# Side-chain changes in a minibinder against a DnaJ C-terminal domain

The binder covers a surface of strands and loops on a chaperone DnaJ C-terminal domain-containing protein from Gemmatimonadota. Hydrophobic side chains lie there among acidic and basic ones, and the 63-residue binder meets them with two helices. All structures are models, and every gain, loss or lack of effect described here is calculated rather than measured.

Target sequence: MMLQVEPDRFFRRDGLDVVCTVPVNLAQALLGSKIKVKTLDGRRVVLRIPPGTKPGQKFRIAGQGIEKNGRRGDQYVEVQVDIPEHLTPEQEAAVKAFAERSGMRY

Starting binder sequence: MREEIKKYIEWYQDIADTLVNKYEKAKGDDKKRRRIGRQIIHYRRRKAEAERLLIKVMEAEAQ

Modelled complex:
Amino acid sequence: MMLQVEPDRFFRRDGLDVVCTVPVNLAQALLGSKIKVKTLDGRRVVLRIPPGTKPGQKFRIAGQGIEKNGRRGDQYVEVQVDIPEHLTPEQEAAVKAFAERSGMRY
Amino acid sequence: MREEIKKYIEWYQDIADTLVNKYEKAKGDDKKRRRIGRQIIHYRRRKAEAERLLIKVMEAEAQ
């Protein structure tokens, strides 16, 4: 019988550092936003992401990693940008208008 | 399989140890200690779950 250990859904290990992935919507990535991120000790930290935040961009929260042998790592927040799979006709029209104003071909 | 489970056990232990250190440094701050304490319990529980899974995997392989 083979069983899988479910990984920690929020934190991944990178040496002494911990990495979490936080989804944002398209508007947050383009316009910037404040997002709340959990740390290992259960605290919620407000992180400001700037306008034009890119998918996969990492932001550091100092000192929130593993402490071992007198050393302490950091927490990195990796941003994932969610793209809607489906748009309403109104949403589609808005995206087309944005693209035309911006010179984006589609 | 066994090696992946052992890695999670070690990781949960490292997290719990880090949190215990933070808990000790929060002497006099009851809210902070309660918050950190819940996290310690959570990760110790996750470690115990992984340890039980390791035993089950080893038993299955022995058959």
């Amino acid at each position: 019988m083979m069983l899988q250990v479910e990984p920690d859904r929020f934190f991944r290990r990178d040496g002494l550092d911990v990495v979490c992935t936080v989804p944002v919507n398209l508007a947050q990535a383009l316009l910037g936003s404040k997002i709340k991120v959990k740390t290992l000790d259960g605290r919620r930290v407000v992180l400001r992401i700037p306008p034009g935040t890119k998918p996969g961009q990492k932001f550091r929260i100092a000192g929130q990693g593993i402490e071992k042998n007198g050393r302490r790592g950091d927490q990195y927040v990796e941003v994932q940008v969610d793209i809607p799979e489906h748009l309403t006709p109104e949403q589609e029209a808005a995206v087309k208008a944005f693209a035309e104003r911006s010179g984006m071909r589609y | 399989m066994r090696e992946e489970i052992k890695k999670y056990i070690e990781w949960y232990q490292d997290i719990a140890d880090t949190l215990v250190n933070k808990y000790e440094k929060a002497k006099g701050d009851d809210k902070k200690r309660r918050r950190i304490g819940r996290q310690i319990i959570h990760y110790r529980r996750r470690k115990a779950e992984a340890e039980r899974l390791l035993i089950k995997v080893m038993e299955a392989e022995a058959q």

Each round alters the parent, meaning the best design so far, and is compared with it.

## Round 1: Leu19→Tyr

Leu19, in the binder's first helix, packs against the target's loop residues Leu40 and Asp41. With Leu19→Tyr, predicted binding deteriorates sharply, and the starting design remains the parent.

The variant cannot be placed reliably on the target, so its contacts are unknown. A rigid, polar-tipped ring may be too large for the space that leucine fills.

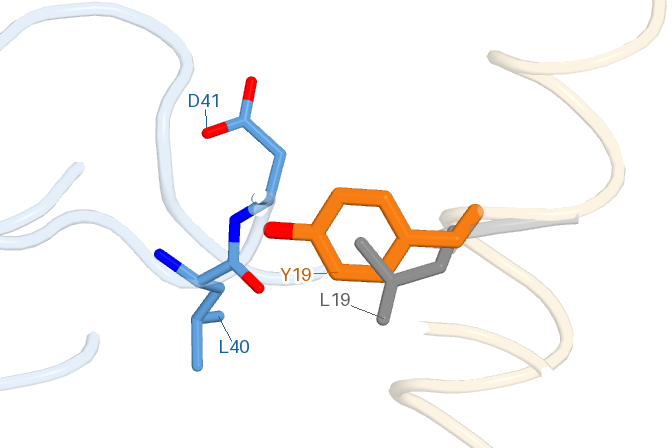
Leu19→Tyr beside the target's Leu40 and Asp41, with the old side chain gray, the new one orange and target residues blue. Dashes in these pictures mark polar contacts in a single prediction; a bond that most other predictions lack is treated as absent in the text.

## Round 2: Tyr8→Trp and Tyr43→Trp

Tyr8, in the first helix, rests on the target's Val5 and Pro7. Tyr43, in the second, only grazes the target's Asp8, Phe11 and Leu40. With both tryptophans in place, modelled binding is stronger, and this variant becomes the parent.

Trp8 adds contact with the target's Glu6. Trp43 packs against Asp8 and Phe11 and hydrogen-bonds to the Leu40 backbone, while the binder's Gln39 loses its bond to that backbone. The target's Asp8 also gains a backbone hydrogen bond from the binder's Tyr12 and a salt bridge with its Arg46. The larger rings plausibly cover these loops more fully, but their contributions cannot be separated.

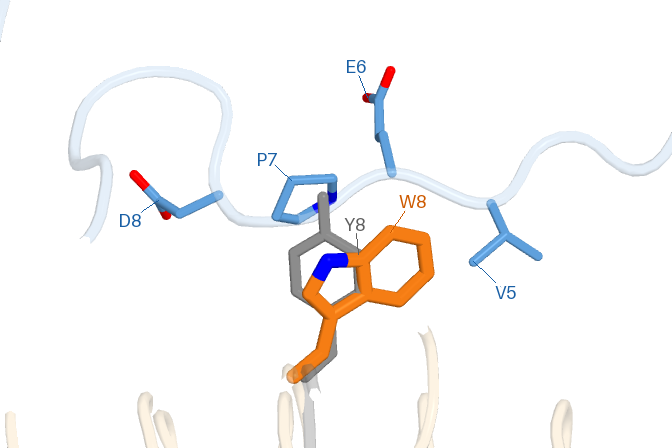
Tyr8→Trp with the target's Val5, Glu6, Pro7 and Asp8.

## Round 3: Trp43→Leu

Trp43 lies against the target's Asp8 and Phe11 and bonds to the Leu40 backbone. For the Trp43→Leu variant, binding is predicted to deteriorate greatly, and tryptophan stays.

Leu43 makes no lasting contact, and the binder's Tyr12 and Arg46 lose their polar links to the target's Asp8. A few packing contacts appear elsewhere. Hydrophobicity alone seems insufficient, since leucine lacks both the reach of the indole ring and its hydrogen-bond donor.

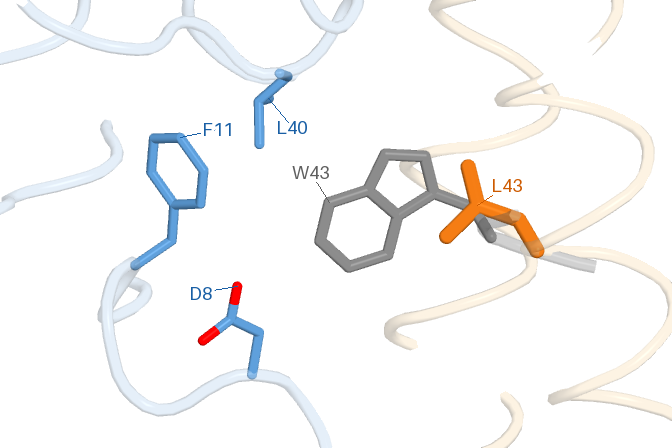
Trp43→Leu with the target's Asp8, Phe11 and Leu40.

## Round 4: Trp11→Ile

The binder's Trp11, in the first helix, packs against the target's Phe11, Arg12 and Arg13. In the Trp11→Ile variant, computed recognition of the target is poorer, so the parent is retained.

Ile11 reaches only Arg13. The binder's Trp8, Glu10 and Tyr12 also each lose a contact. A short, branched side chain probably cannot replace a flat ring across this patch.

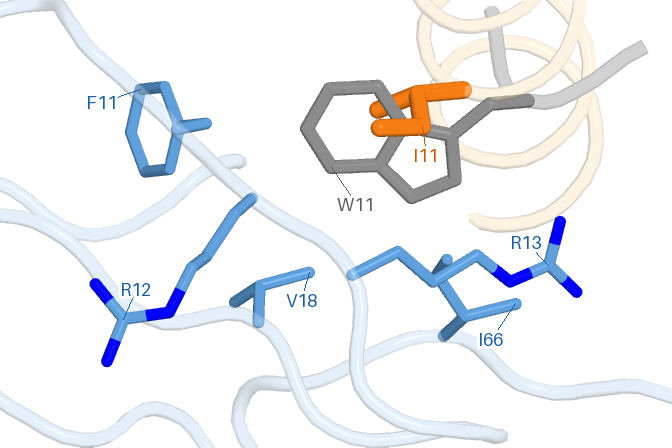
Trp11→Ile with the target's Phe11, Arg12, Arg13, Val18 and Ile66.

## Round 5: Tyr12→Arg and Arg35→Gln

Tyr12 hydrogen-bonds to the backbone of the target's Asp8. Arg35, in the second helix, forms a salt bridge and a backbone hydrogen bond with the target's Asp41 and packs against Gly42 and Arg43. The double variant is predicted to bind worse and is set aside.

Arg12 bonds to the target's Glu6 backbone instead. Gln35 keeps the packing and bonds to the Gly42 backbone, but loses both links to Asp41. The salt bridge from the binder's Arg46 to Asp8 also disappears. Losing two charge pairs is a plausible cause, although neither change is tested alone.

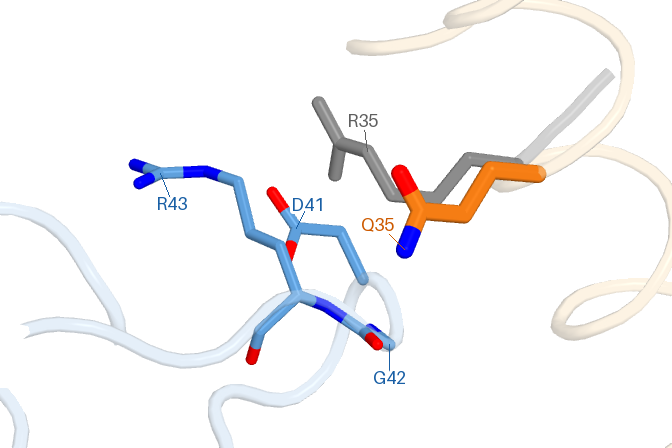
Arg35→Gln with the target's Asp41, Gly42 and Arg43.

## Round 6: Tyr12→Leu

Tyr12 engages the target through its hydrogen bond to the Asp8 backbone. With Tyr12→Leu in place, the binder appears to match the parent in predicted binding, and the change is not kept.

Leu12 has no persistent target contact, and salt bridges from the binder's Glu10 and Asp14 to the target's Lys68 and Arg13, respectively, are lost. The tyrosine's hydrogen bond therefore seems dispensable, at least when a helix-friendly residue replaces it.

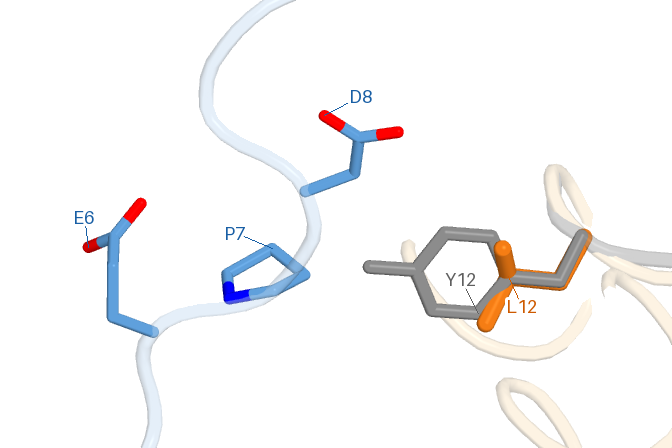
Tyr12→Leu with the target's Glu6, Pro7 and Asp8.

## Round 7: Glu10→Ile and Leu53→Tyr

Glu10, in the first helix, pairs with the target's Lys68. Leu53, in the second, lies against the target's Leu3 and Val5. With Glu10→Ile and Leu53→Tyr, computed binding is essentially unchanged, and the parent stands.

Ile10 makes no regular contact, Tyr53 retains only Val5, and the binder's Asp14 loses its links to the target's Arg13 and Ile66. These contacts may contribute little, though opposing effects of the two changes cannot be excluded.

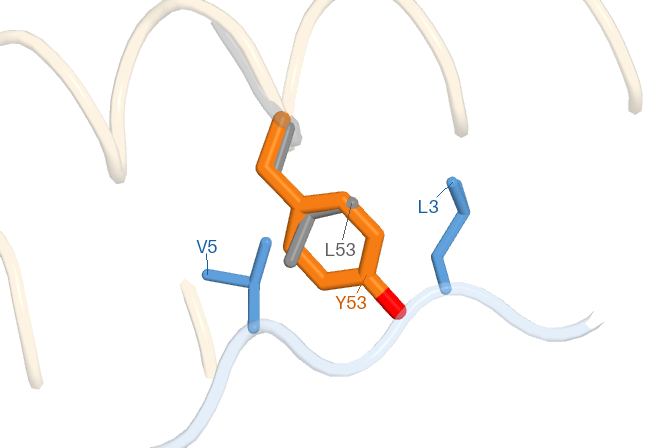
Leu53→Tyr with the target's Leu3 and Val5.

## Round 8: Trp11→Val

The parent's Trp11 spans the target's Phe11, Arg12 and Arg13. With Trp11→Val in place, modelled binding is weaker, and the change is dropped.

Val11 touches Phe11 and Arg13 but not Arg12, and the salt bridge from the binder's Glu10 to Lys68 is lost. Like isoleucine, valine offers less surface and branches at the β-carbon, which suits helices poorly. Either property could contribute.

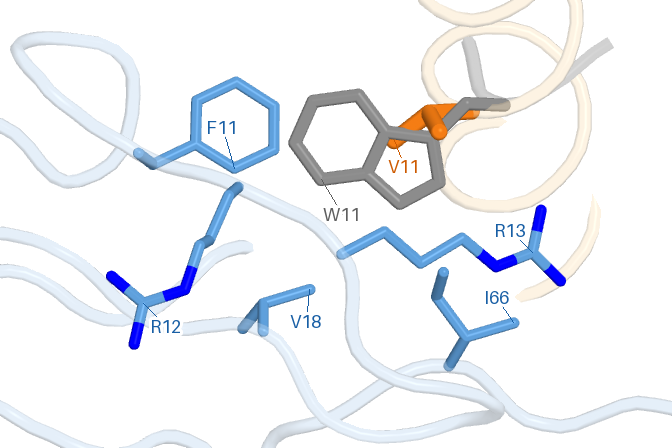
Trp11→Val with the target's Phe11, Arg12, Arg13, Val18 and Ile66.

## Round 9: Trp11→Phe

Trp11 again starts from its contacts with the target's Phe11, Arg12 and Arg13. For the Trp11→Phe variant, predicted binding improves, and it becomes the parent, carrying Trp8 and Trp43 forward.

The new phenylalanine keeps all three contacts and adds the target's Val18 and Ile66, while the binder's Asp14 now packs against Arg13. A single aromatic ring probably settles into this patch better than the bulkier indole, while supplying the flat face that isoleucine and valine lack.

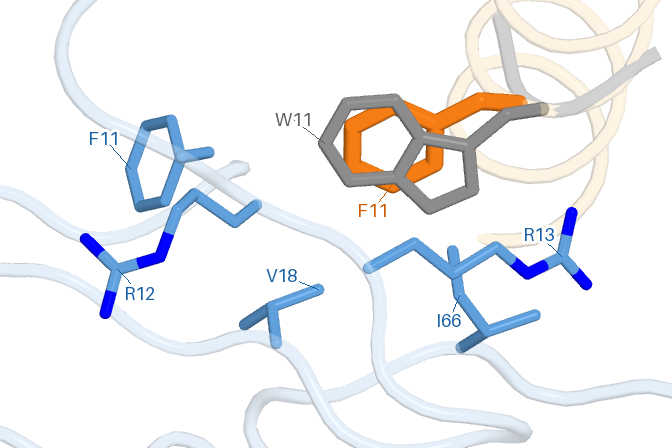
Trp11→Phe with the target's Phe11, Arg12, Arg13, Val18 and Ile66.

## Round 10: Gly37→Ala and His42→Tyr

Gly37 and His42 sit in the binder's second helix, and neither touches the target consistently. In the double variant, predicted recognition is intact but no better, so neither change is adopted.

Ala37 stays clear of the target, and Tyr42 merely brushes the target's Asp8. So little added contact is consistent with the neutral result.

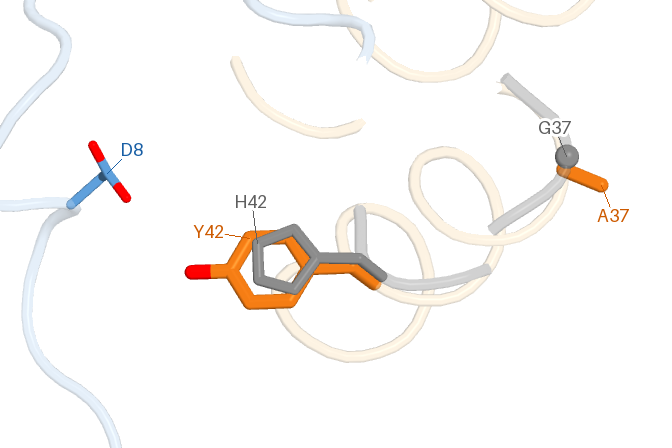
His42→Tyr and Gly37→Ala with the target's Asp8.

## Round 11: Gly37→Ala

Gly37, now changed alone, has no partner on the target. The Gly37→Ala variant is expected to bind about as well as the parent, which is retained.

Ala37 finds no partner either. Alanine generally stabilizes a helix relative to glycine, but any such benefit is not evident in the modelled binding.

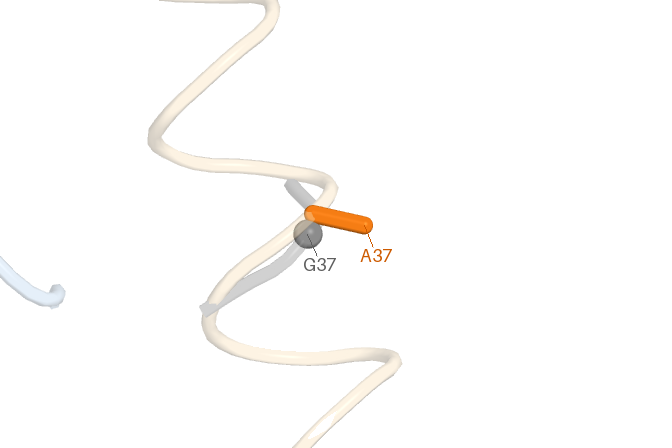
Gly37→Ala, with no target residue near enough to draw.

## Round 12: Thr18→Tyr and Trp43→Lys

Thr18, in the first helix, packs against the target's Ile66 and Glu67 and hydrogen-bonds to the Glu67 backbone. Trp43 contacts the target's Asp8, Phe11 and Leu40. With both changes in place, the binder is predicted to fall far short of the parent, and both are discarded.

Tyr18 extends to the target's Leu40 and Arg72, bonding to Arg72 instead of the Glu67 backbone. Lys43 scarcely reaches Asp8. The binder's Leu19 loses Leu40, and its Lys22 loses Gln64. Given round 3, removal of Trp43 is a likely cause, but crowding by Tyr18 may also contribute.

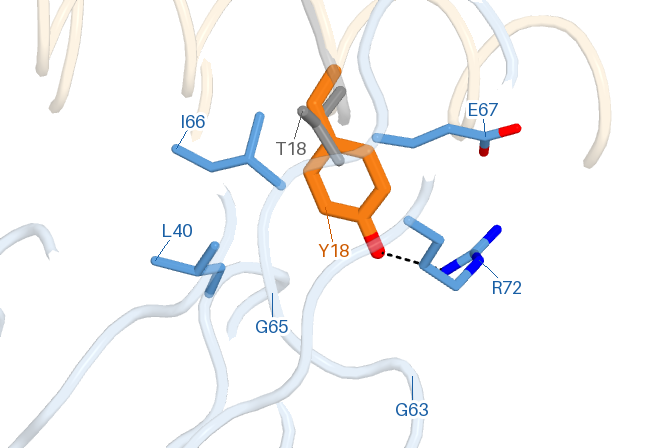
Thr18→Tyr with the target's Leu40, Gly63, Gly65, Ile66, Glu67 and Arg72.

## Round 13: His42→Tyr

His42 makes no sustained contact with the target. With His42→Tyr alone, computed binding holds at the parent's level, and histidine stays.

Tyr42 here hydrogen-bonds to the target's Asp8. A bond of this kind may gain little because it replaces bonds to water.

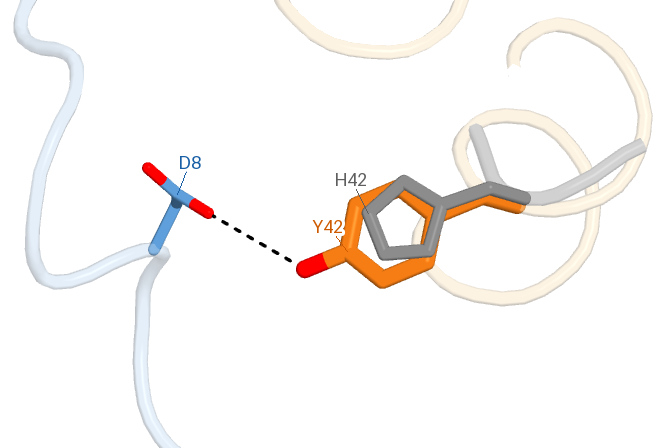
His42→Tyr with the target's Asp8.

## Round 14: Ala48→Leu

Ala48, in the second helix, lies outside the interface. With Ala48→Leu in place, predicted binding is about the same, and the parent is unchanged.

Leu48 also fails to engage the target, so its added hydrophobic surface presumably has nothing there to pack against.

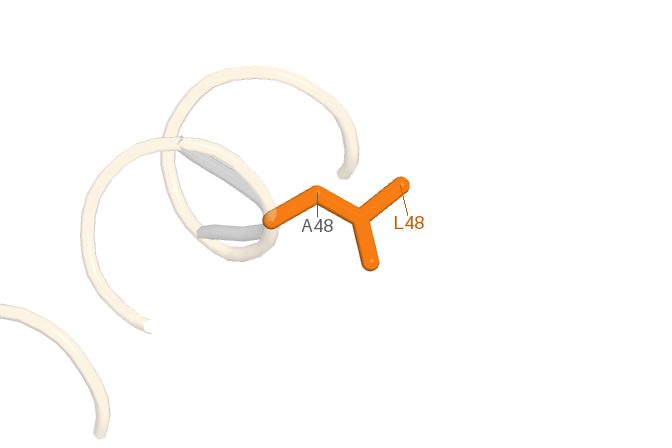
Ala48→Leu, with no target residue close enough to show.

## Round 15: Phe11→Trp and Tyr12→Pro

The binder's Phe11 contacts the target's Phe11, Arg12, Arg13, Val18 and Ile66, and Tyr12 bonds to the target's Asp8 backbone. For this double variant, modelled binding deteriorates steeply, and the parent is kept.

Trp11 holds only Arg13, Val18 and Ile66, Pro12 has no stable contact, and the binder's Trp43 loses its bond to Leu40. Restoring tryptophan reverses the gain of round 9, and proline, which lacks a backbone NH, probably distorts the helix as well. The tolerance of leucine at position 12 argues against the missing tyrosine as the main cause.

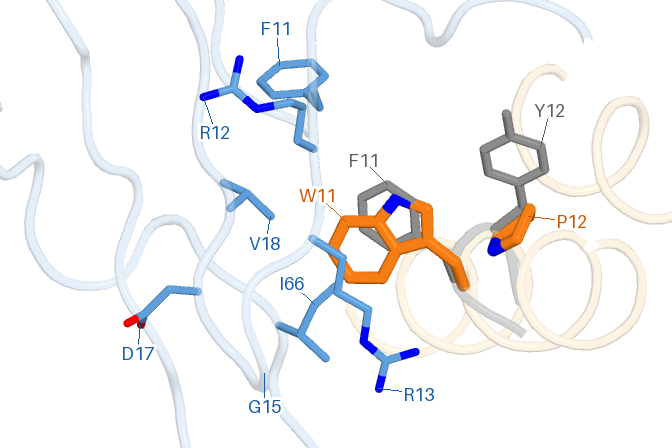
Phe11→Trp and Tyr12→Pro with the target's Phe11, Arg12, Arg13, Gly15, Asp17, Val18 and Ile66.

## Round 16: Tyr23→Lys

Tyr23, in the first helix, has no regular target contact. In the Tyr23→Lys variant, computed recognition is preserved without improvement, and the change is not retained.

Lys23 likewise stays off the target. The binder's Lys22 gains packing on the target's Asp41 and its Arg35 loses packing on Gly42, shifts that appear unimportant.

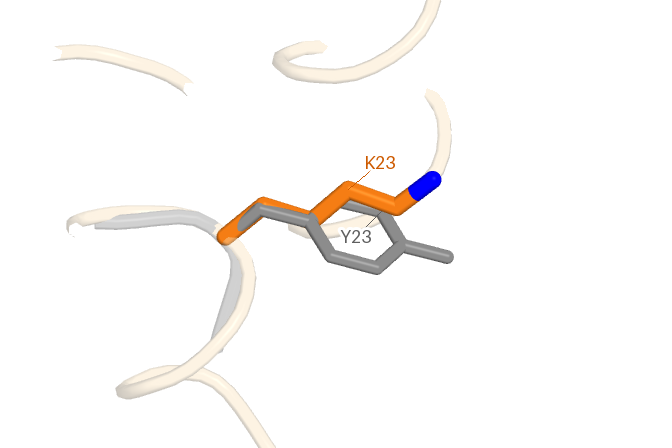
Tyr23→Lys, with no target residue within drawing range.

## Round 17: Glu10→Asp

Glu10 forms a salt bridge with the target's Lys68. The Glu10→Asp variant is predicted to bind about equally well, and glutamate stays.

The shorter Asp10 loses the bridge and only skims the target's Arg13. As in round 7, this charge pair seems optional, perhaps because the binder's Asp14 also pairs with Lys68.

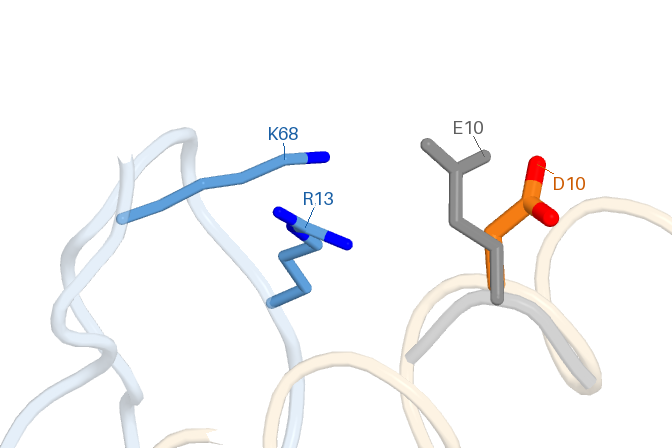
Glu10→Asp with the target's Arg13 and Lys68.

## Round 18: Met1→Gln and Lys22→Gln

Met1, at the binder's N-terminus, has no lasting contact in the parent. Lys22, in the first helix, hydrogen-bonds to the target's Gln64 but lies near the like-charged Arg72. With both glutamines in place, the binder appears to equal the parent in the models, and neither is adopted.

Gln1 makes no firm contact, and Gln22 lightly touches the target's Asp41 and Arg72. The lost hydrogen bond and the relieved repulsion may offset each other, or both may be minor.

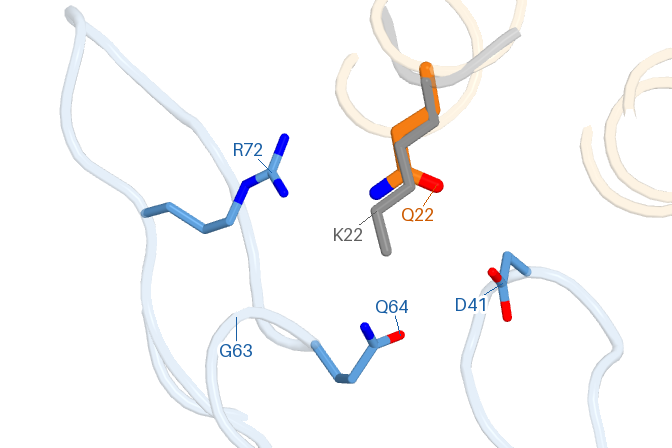
Lys22→Gln with the target's Asp41, Gly63, Gln64 and Arg72.

## Final design

The best design is that of round 9, which carries Tyr8→Trp, Trp11→Phe and Tyr43→Trp. It is predicted to bind far better than the starting design, and its interface is modelled with confidence.

Final binder sequence: MREEIKKWIEFYQDIADTLVNKYEKAKGDDKKRRRIGRQIIHWRRRKAEAERLLIKVMEAEAQ

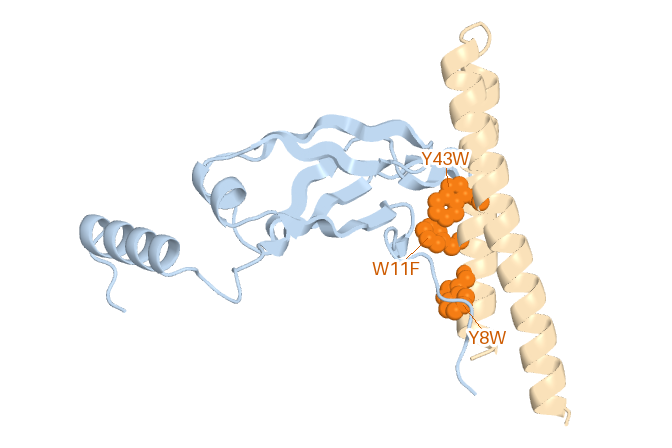
The final complex, with the target pale blue, the binder pale orange and side chains that differ from the start as orange spheres.

## What the predictions favor at this surface

The predictions favor side chains shaped to fit at three binder positions. Position 11 does best with phenylalanine, against the target's Phe11, Arg12, Arg13, Val18 and Ile66. Position 43 favors tryptophan, which covers the target's Asp8 and Phe11 and bonds to the Leu40 backbone. Position 19 favors leucine over tyrosine beside the target's Leu40 and Asp41. Trp8, on the target's Glu6 and Pro7, belongs to the best design, but its separate value is unknown.

Around these, the binder's Ile15 and Thr18 pack on the target's Ile66. Salt bridges join the binder's Asp14 to Arg13 and Lys68, its Arg35 to Asp41, and its Arg46 to Asp8. These are reasonable to keep, although none is changed in isolation.

The models disfavor isoleucine or valine at binder position 11, leucine at 43 and tyrosine at 19. Lysine at 43 and proline at 12 are also suspect, though each appears only in a pair. The changes tried at positions 1, 10, 22, 23, 37, 42, 48 and 53 bring no predicted gain, which suggests that aromatic fit at the main contact patches matters more than extra bulk or bonds around them.